# Designing a minibinder for a Halorientalis DUF7344 protein

The target is a DUF7344 domain-containing protein from Halorientalis.

Target sequence: MRDDKQPERSVRPQNATNPLGTNRAVVTPPIDDVFELLSNDCRRRVCLFLRRTGIEVATLSDLVDALAPDASDEERDRLAINLHHRHLPKLDEAGIVDYDPRSNTARYWGQPTVEKWAEHIEAVDEGRQVES

Starting binder: SDEAAQAAAELRGIYRIYLLARPSFQRFGREVRRKLRRGEASEEELRIVREQREFLAFMAAYIRRKMAAQ

Predicted starting complex, target first:
């Protein structure tokens, strides 16, 4: 079962055969929830940053530095507020991260469907990262 | 409200991405189909085309549902 590189081969369409409660950790979210989560650029960039760097745990400050390395102090403060109060809680609710608002740390769990569609959106949108 | 404005901006952002993606993905699909007819398409290319088709279909359906819910 280690071979997640070929999910079709090791995991047939087994929705009807899924054991009760034992495979809930590999639940594909409803597609509308995925696109609502990915409709915000900040949430997409957080997911892709954590996925691509392999960082398991990041602080709020780490995320601000990654997403806005050249931003003014004012812009960085606004980003931090939005990450803390809106985006990290949404990612936490969706099970993508475990966010502890007391320590401002996010543990990344990820989700394959979210990551796949985030990559597709980013590939299309990469010429737009300088648009403000 | 600010929340409604944010949701509208997010929907417009997804719609813009869909419009950018569609011609690019359609062009790639035509290229891969041409290669397939010559026996030159890779398994990776075929998987990418399938994912791109799913992407466009799911995004279009999502956009339609969100616009209809206004």
């Amino acid at each position: 079962m280690r071979d997640d590189k070929q999910p079709e081969r090791s995991v047939r369409p087994q929705n009807a055969t899924n054991p009760l409660g034992t495979n809930r950790a590999v639940v594909t979210p409803p597609i509308d929830d995925v696109f609502e989560l990915l409709s915000n650029d900040c949430r997409r960039r957080v997911c892709l940053f954590l996925r691509r760097t392999g960082i398991e745990v990041a602080t709020l400050s780490d995320l601000v530095d990654a997403l806005a390395p050249d931003a003014s102090d004012e812009e960085r403060d606004r980003l931090a507020i939005n990450l803390h109060h809106r985006h990290l809680p949404k990612l936490d609710e969706a099970g993508i991260v475990d966010y502890d608002p007391r320590s401002n740390t996010a543990r990344y769990w990820g989700q394959p469907t979210v990551e796949k569609w985030a990559e597709h959106i980013e590939a299309v949108d990469e010429g737009r990262q300088v648009e403000s | 409200s600010d929340e409604a404005a944010q949701a509208a901006a997010e929907l417009r952002g997804i719609y813009r991405i869909y419009l950018l993606a569609r011609p690019s993905f359609q062009r790639f699909g035509r290229e891969v189909r041409r290669k397939l007819r010559r026996g030159e398409a890779s398994e990776e290319e075929l998987r990418i085309v399938r994912e791109q088709r799913e992407f466009l279909a799911f995004m279009a359906a999502y956009i339609r549902r969100k616009m209809a819910a206004q």

All structures and effects described here come from computation, not from experiment.

## The target's Ser39 region and aromatic surface

Step 1 makes Glu10Tyr and Arg16Glu, which in this binder greatly reduce predicted binding. The starting design remains the reference, the best so far and the base for each new step. There, binder Glu10 hydrogen-bonds to target Ser39 and Asn40 and forms a salt bridge with Arg43, which tyrosine cannot replace. Reversing Arg16's charge might seem helpful beside target Arg128, but the variant has no reliable bound structure in which to check.

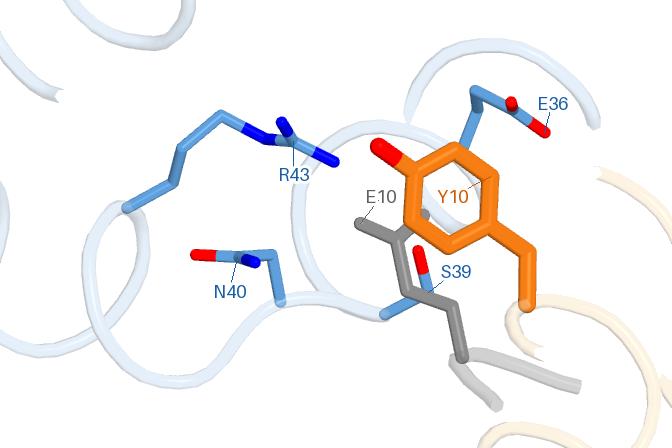
Glu10Tyr, with the old side chain gray, the new one orange, and target Glu36, Ser39, Asn40 and Arg43 blue. Here and below, any dashes link polar atoms that lie close in one sampled model; a bond that most other predictions lack is treated as absent in the text.

Step 2, Phe55Met with Met59Tyr, appears to compromise modelled binding severely. Binder Phe55 lies against target Trp117, His120 and Ile121, whereas methionine meets Phe35 and Trp117. Tyr59 keeps the contact with target Phe35, hydrogen-bonds to its backbone and reaches Ile121. Even so, moving the aromatic ring along the helix probably spoils the fit.

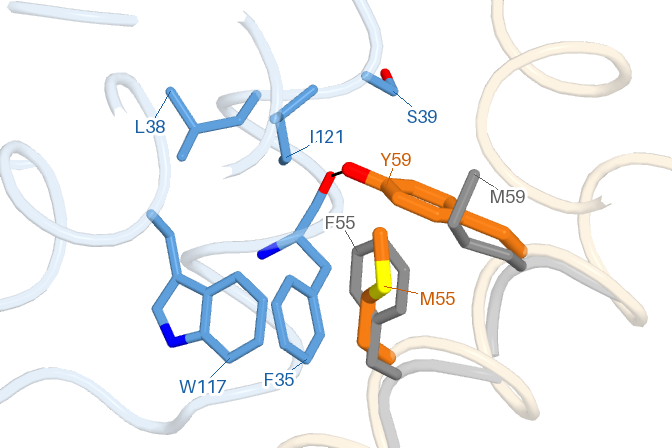
Phe55Met and Met59Tyr near target Phe35, Trp117 and Ile121, with the old binder laid onto the new pose.

In step 3, Ile17Lys and Phe55Leu seem to diminish predicted affinity sharply. Binder Ile17 rests on target Ile121, Val124 and Asp125. A charge in this largely nonpolar spot could be costly, as could losing the Phe55 ring, but the variant cannot be placed with confidence.

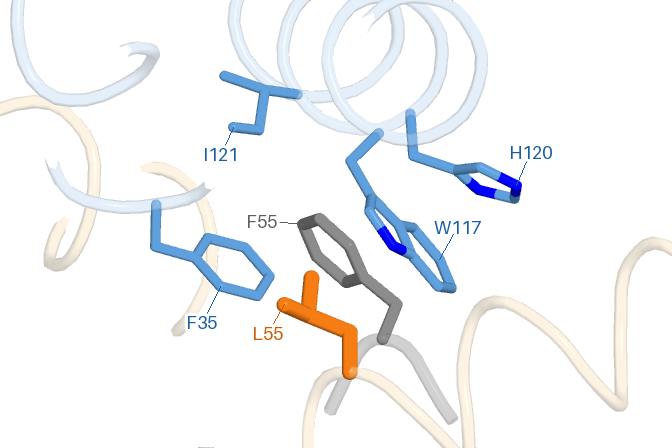
Phe55Leu, overlaid on the earlier pose, with target Phe35, Trp117, His120 and Ile121.

For step 4, calculations indicate that Gly13Asn, Ile14Leu and Phe58Gln favor complex formation, and all three enter the reference. Where glycine had no lasting contact, Asn13 hydrogen-bonds to target Asp41 and the Ser39 backbone. Leu14 touches target Phe35 as well as Ser39, while Gln58 keeps phenylalanine's partners, target Ile31, Phe35 and Trp117. The new hydrogen bonds plausibly help, though no edit is tested alone.

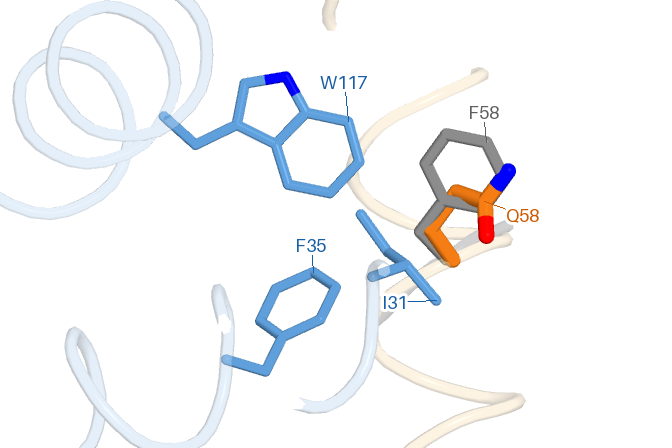
Phe58Gln with target Ile31, Phe35 and Trp117.

After step 5's Glu3Leu, Ile17Leu and Gln58Asn, modelled binding moves neither up nor down, so the reference stays. Leu3 gives up a salt bridge to target Arg86, while Leu17 and Asn58 keep their predecessors' packing partners. The bridge looks dispensable here, and the two conservative swaps seem tolerated.

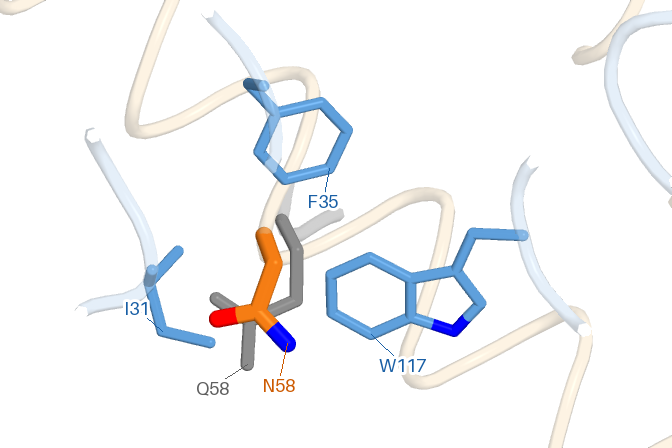
Gln58Asn beside target Ile31, Phe35 and Trp117.

Step 6 brings Glu10Asn and Arg65Val, which reduce this binder's predicted binding. Asn10 still sits against target Ser39 and Asn40, but without the hydrogen bonds or the Arg43 salt bridge. Val65 loses the bridge to target Asp32. Either missing charge pair could contribute.

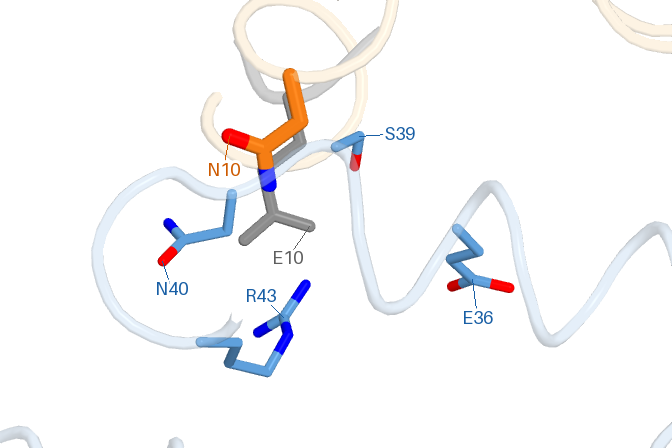
Glu10Asn with target Glu36, Ser39, Asn40 and Arg43.

Step 7, combining Glu10Asp, Leu14Arg and Leu20Ile, appears to compromise computed binding badly. No dependable pose emerges, so any explanation is tentative. Aspartate may be too short for Glu10's polar contacts, arginine brings bulk and charge toward target Phe35 and Ser39, and isoleucine changes the shape facing target Val124.

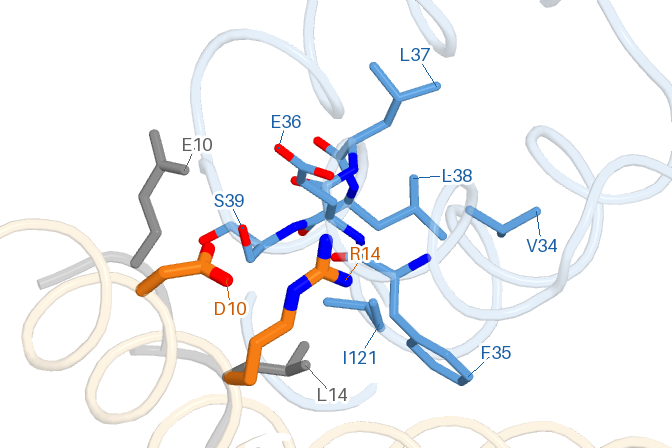
Glu10Asp and Leu14Arg, overlaid on the earlier pose, near target Phe35, Glu36 and Ser39.

## Around target Ile121 and Val124

In step 8, Leu14Tyr and Leu20Gln seem to diminish expected affinity greatly. Tyr14 keeps leucine's partners, adding target Leu38 and a hydrogen bond to the Phe35 backbone. However, Gln20 only grazes target Val124 and Asp125, where leucine nestled against Val124 and Arg128, and binder Met59 loses target Ile121. The lost packing may outweigh the gains.

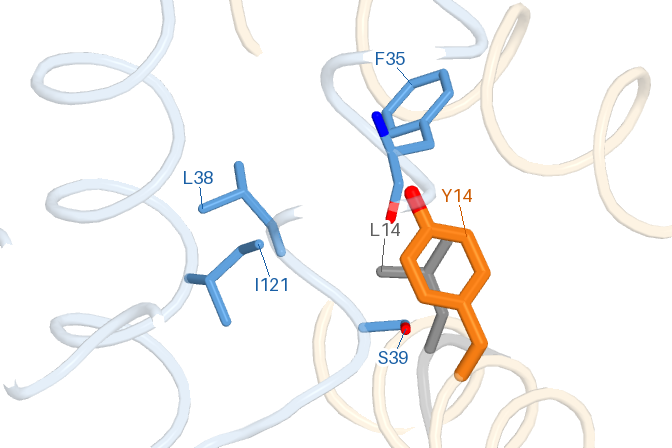
Leu14Tyr with target Phe35, Leu38, Ser39 and Ile121.

Calculations for step 9 indicate that Ile17Gln and Met59Ala disfavor the complex. Gln17 trades target Ile121 for Val124 and a hydrogen bond to Asp125, while binder Arg16 loses its salt bridge to that aspartate. Ala59 keeps target Phe35 but also lets go of Ile121, suggesting that nonpolar cover over Ile121 matters.

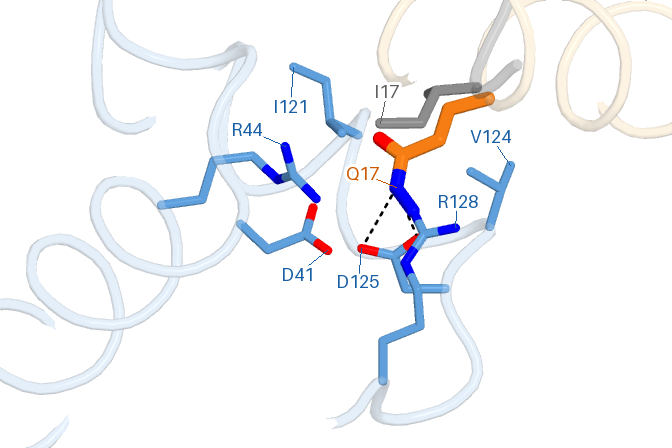
Ile17Gln near target Ile121, Val124 and Asp125.

With step 10's Asn13Ser, Leu20Lys and Leu36Arg, modelled binding stays about level, and the reference is unchanged. Ser13 loses asparagine's hydrogen bonds. Lys20 still leans on target Val124, as its long hydrocarbon stem allows, and adds a hydrogen bond to that residue's backbone, perhaps compensating. Binder position 36 makes no stable target contact in either form.

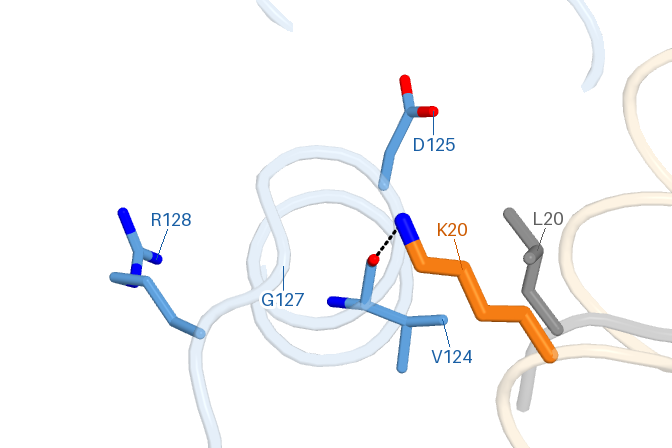
Leu20Lys with target Val124, Asp125, Gly127 and Arg128.

Step 11's Ile17Met and Leu20Gly reduce predicted binding. Met17 touches target Ile121 just as isoleucine does, but Gly20 hardly reaches target Val124 and Arg128. Glycine removes packing surface and tends to destabilize helices, so it is the likelier cause, though the edits are not separated.

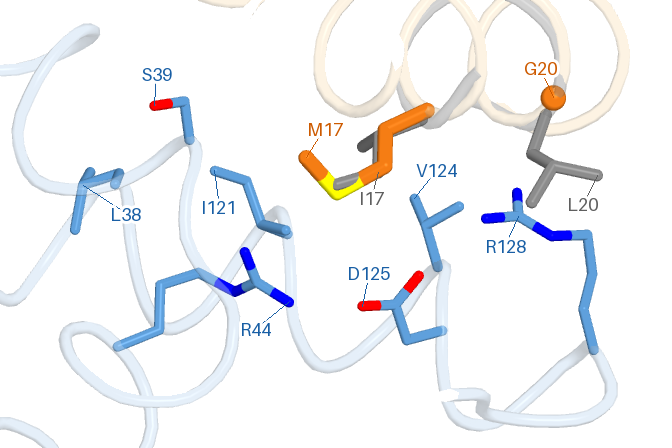
Ile17Met and Leu20Gly near target Ile121, Val124 and Arg128.

## The target's Asn82, Arg86 and His87 patch

Step 12, Gln6Trp with Glu10His, appears to boost modelled binding and becomes the reference. Binder Gln6 touched and hydrogen-bonded to target Arg86, whereas the broad tryptophan ring spans Asn82, Arg86 and His87. His10 contacts target Glu36 and keeps a hydrogen bond to Ser39, but loses Asn40 and the Arg43 bridge. The binder also shifts, its Phe25 moving from target Val124 to Trp117 and its Glu51 pairing with target Lys116. Wider packing may more than repay the lost polar contacts.

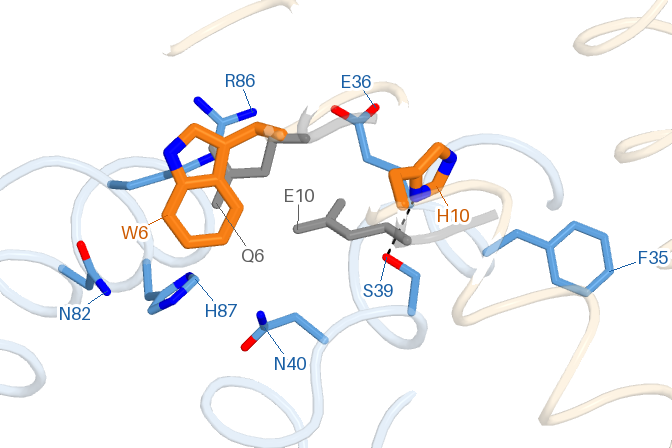
Gln6Trp and Glu10His with target Glu36, Ser39, Asn82, Arg86 and His87.

In step 13, Trp6Gln and Ile48Glu seem to diminish predicted affinity steeply. Gln6 offers only a hydrogen bond to target Arg86, and binder His10 loses its bond to target Ser39. Glu48 replaces a glancing contact at target His120 with a salt bridge to Lys116, which apparently cannot offset these losses.

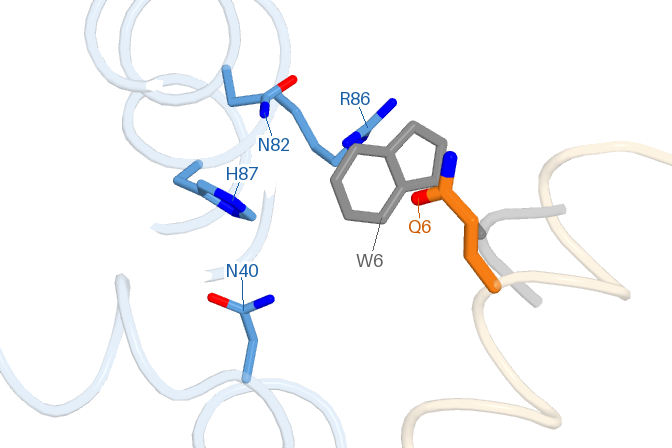
Trp6Gln with target Asn40, Asn82, Arg86 and His87.

For step 14, calculations indicate that Trp6Tyr and Leu20Met strongly disfavor the complex. Tyr6 leaves tryptophan's patch and merely brushes target Glu36, Arg43 and Lys90. Met20 settles against target Val124 and Arg128, where the reference's leucine makes little contact, but binder Glu51 loses its bridge to target Lys116. Together with step 13, this suggests that tryptophan's size and shape matter.

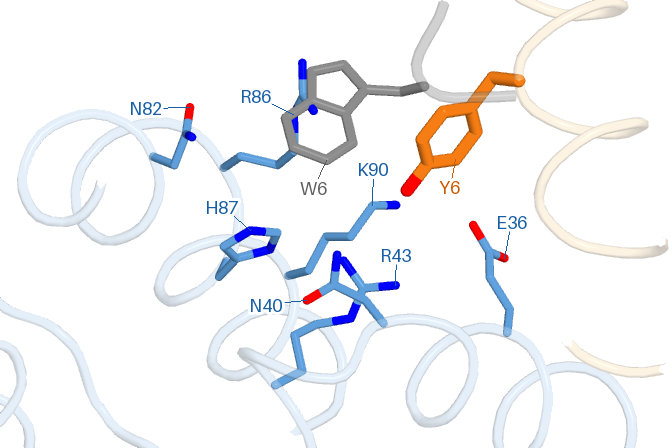
Trp6Tyr among target Glu36, Arg43, Asn82, Arg86, His87 and Lys90.

## From target His120 across to Asp41

After step 15's Arg27Phe and Gln52Phe, modelled binding moves far downward. Binder Gln52 lies against target Trp117 and His120, hydrogen-bonding to the latter, while Arg27 has no regular partner. A rigid ring may fit poorly at position 52, but the variant's pose is too uncertain for contacts to explain the drop.

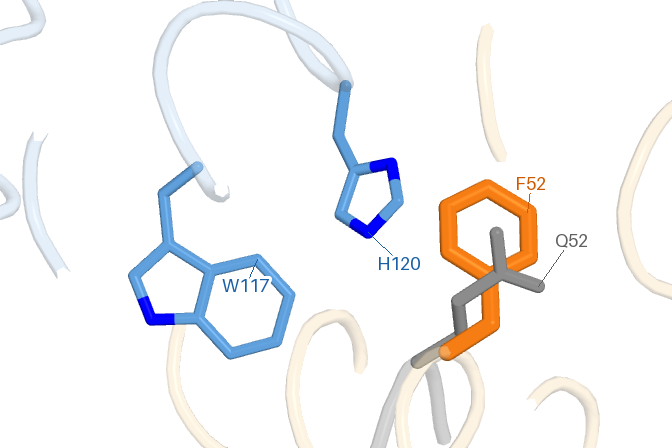
Gln52Phe with target Trp117 and His120.

Step 16 makes His10Glu and Ala21Leu, which boost predicted binding and join the reference. Glu10 forms salt bridges with target Arg43 and Arg86 and a hydrogen bond to Asn40, suiting this basic spot. Where alanine only skimmed target Val124, Leu21 covers His120, Ile121 and Val124. Binder Asn13 and Arg16 also gain polar contacts with target Asp41, although Gln52 loses its hydrogen bond. Both edits plausibly contribute.

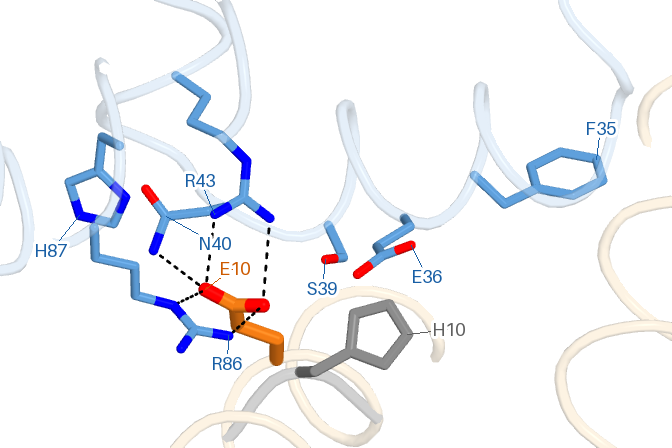
His10Glu near target Ser39, Asn40, Arg43 and Arg86.

Step 17, with Trp6Gln, Ile17Trp and Gln58Met, appears to compromise computed binding. Gln6 retains only target Arg86, and Met58 keeps target Ile31 and Phe35. Trp17 spreads beyond target Ile121 to Ser39, Arg44 and Asp125, hydrogen-bonding to the last, but binder Asn13 and Arg16 lose target Asp41. The new ring seemingly cannot make up for the contacts surrendered.

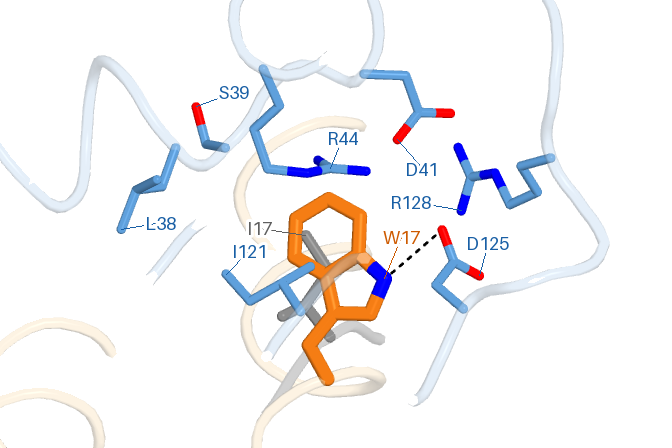
Ile17Trp with target Ser39, Asp41, Arg44, Ile121 and Asp125.

In step 18, Leu14Lys and Arg16Leu seem to diminish expected affinity drastically. Lys14 adds contact with target Phe35 and a salt bridge to Glu36. Leu16 escapes the like charges of target Arg44 and Arg128, but forfeits bridges to Asp41 and Asp125. Those bridges may outweigh the repulsion, and confining a lysine at position 14 may carry its own cost.

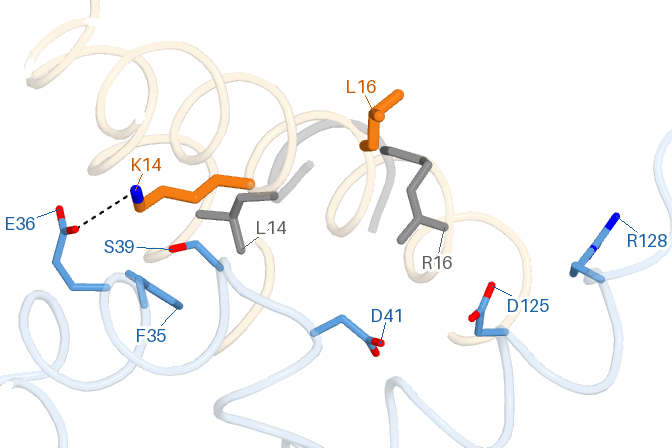
Leu14Lys and Arg16Leu with target Phe35, Glu36, Asp41, Asp125 and Arg128.

## The whole interface

The best variant is that of step 16, with predicted binding far better than the start's. It carries Gln6Trp, Gly13Asn, Ile14Leu, Ala21Leu and Phe58Gln, and its interface is modelled with confidence.

Final binder: SDEAAWAAAELRNLYRIYLLLRPSFQRFGREVRRKLRRGEASEEELRIVREQREFLAQMAAYIRRKMAAQ

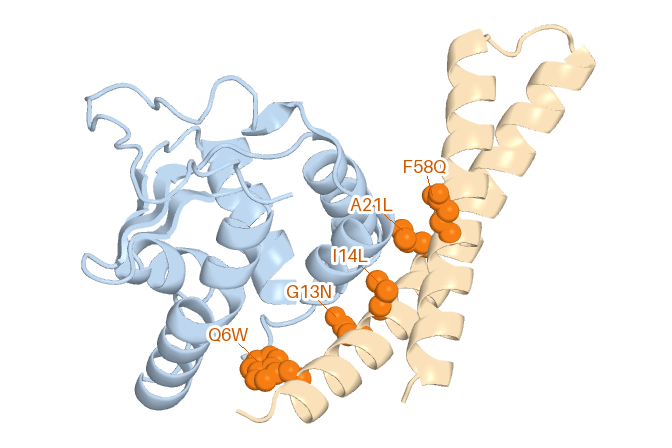
The final complex, with the target pale blue, the binder pale orange and side chains that differ from the start as orange spheres.

Because edits always come in groups, each position's preference is an inference. On the binder's first helix, the predictions favor tryptophan at 6 across target Asn82, Arg86 and His87, glutamate at 10 facing target Arg43 and Arg86, and arginine at 16 pairing with target Asp41 and Asp125. Asn13 adds hydrogen bonds but seems replaceable. Medium-sized nonpolar side chains suit position 14, beside target Ser39, and positions 17 and 21, over target Ile121 and its neighbors. Position 20 appears to accept leucine or lysine against target Val124.

On the second helix, the predictions favor keeping Phe55, Met59 and Tyr62 on the target's hydrophobic surface around Phe35, flanked by Gln52 at target Trp117 and by salt bridges from Glu51 and Arg65 to target Lys116 and Asp32. Position 58 tolerates a polar amide.

The changes to avoid are those found in variants predicted to bind worse: replacing Trp6 or Phe55, removing Arg16's positive charge, putting a charge at 14 or 17, adding an aromatic ring at 14, 52 or 59, and shrinking 20 or 59 to a tiny residue. In these models, an extra hydrogen bond or salt bridge seldom makes up for lost packing.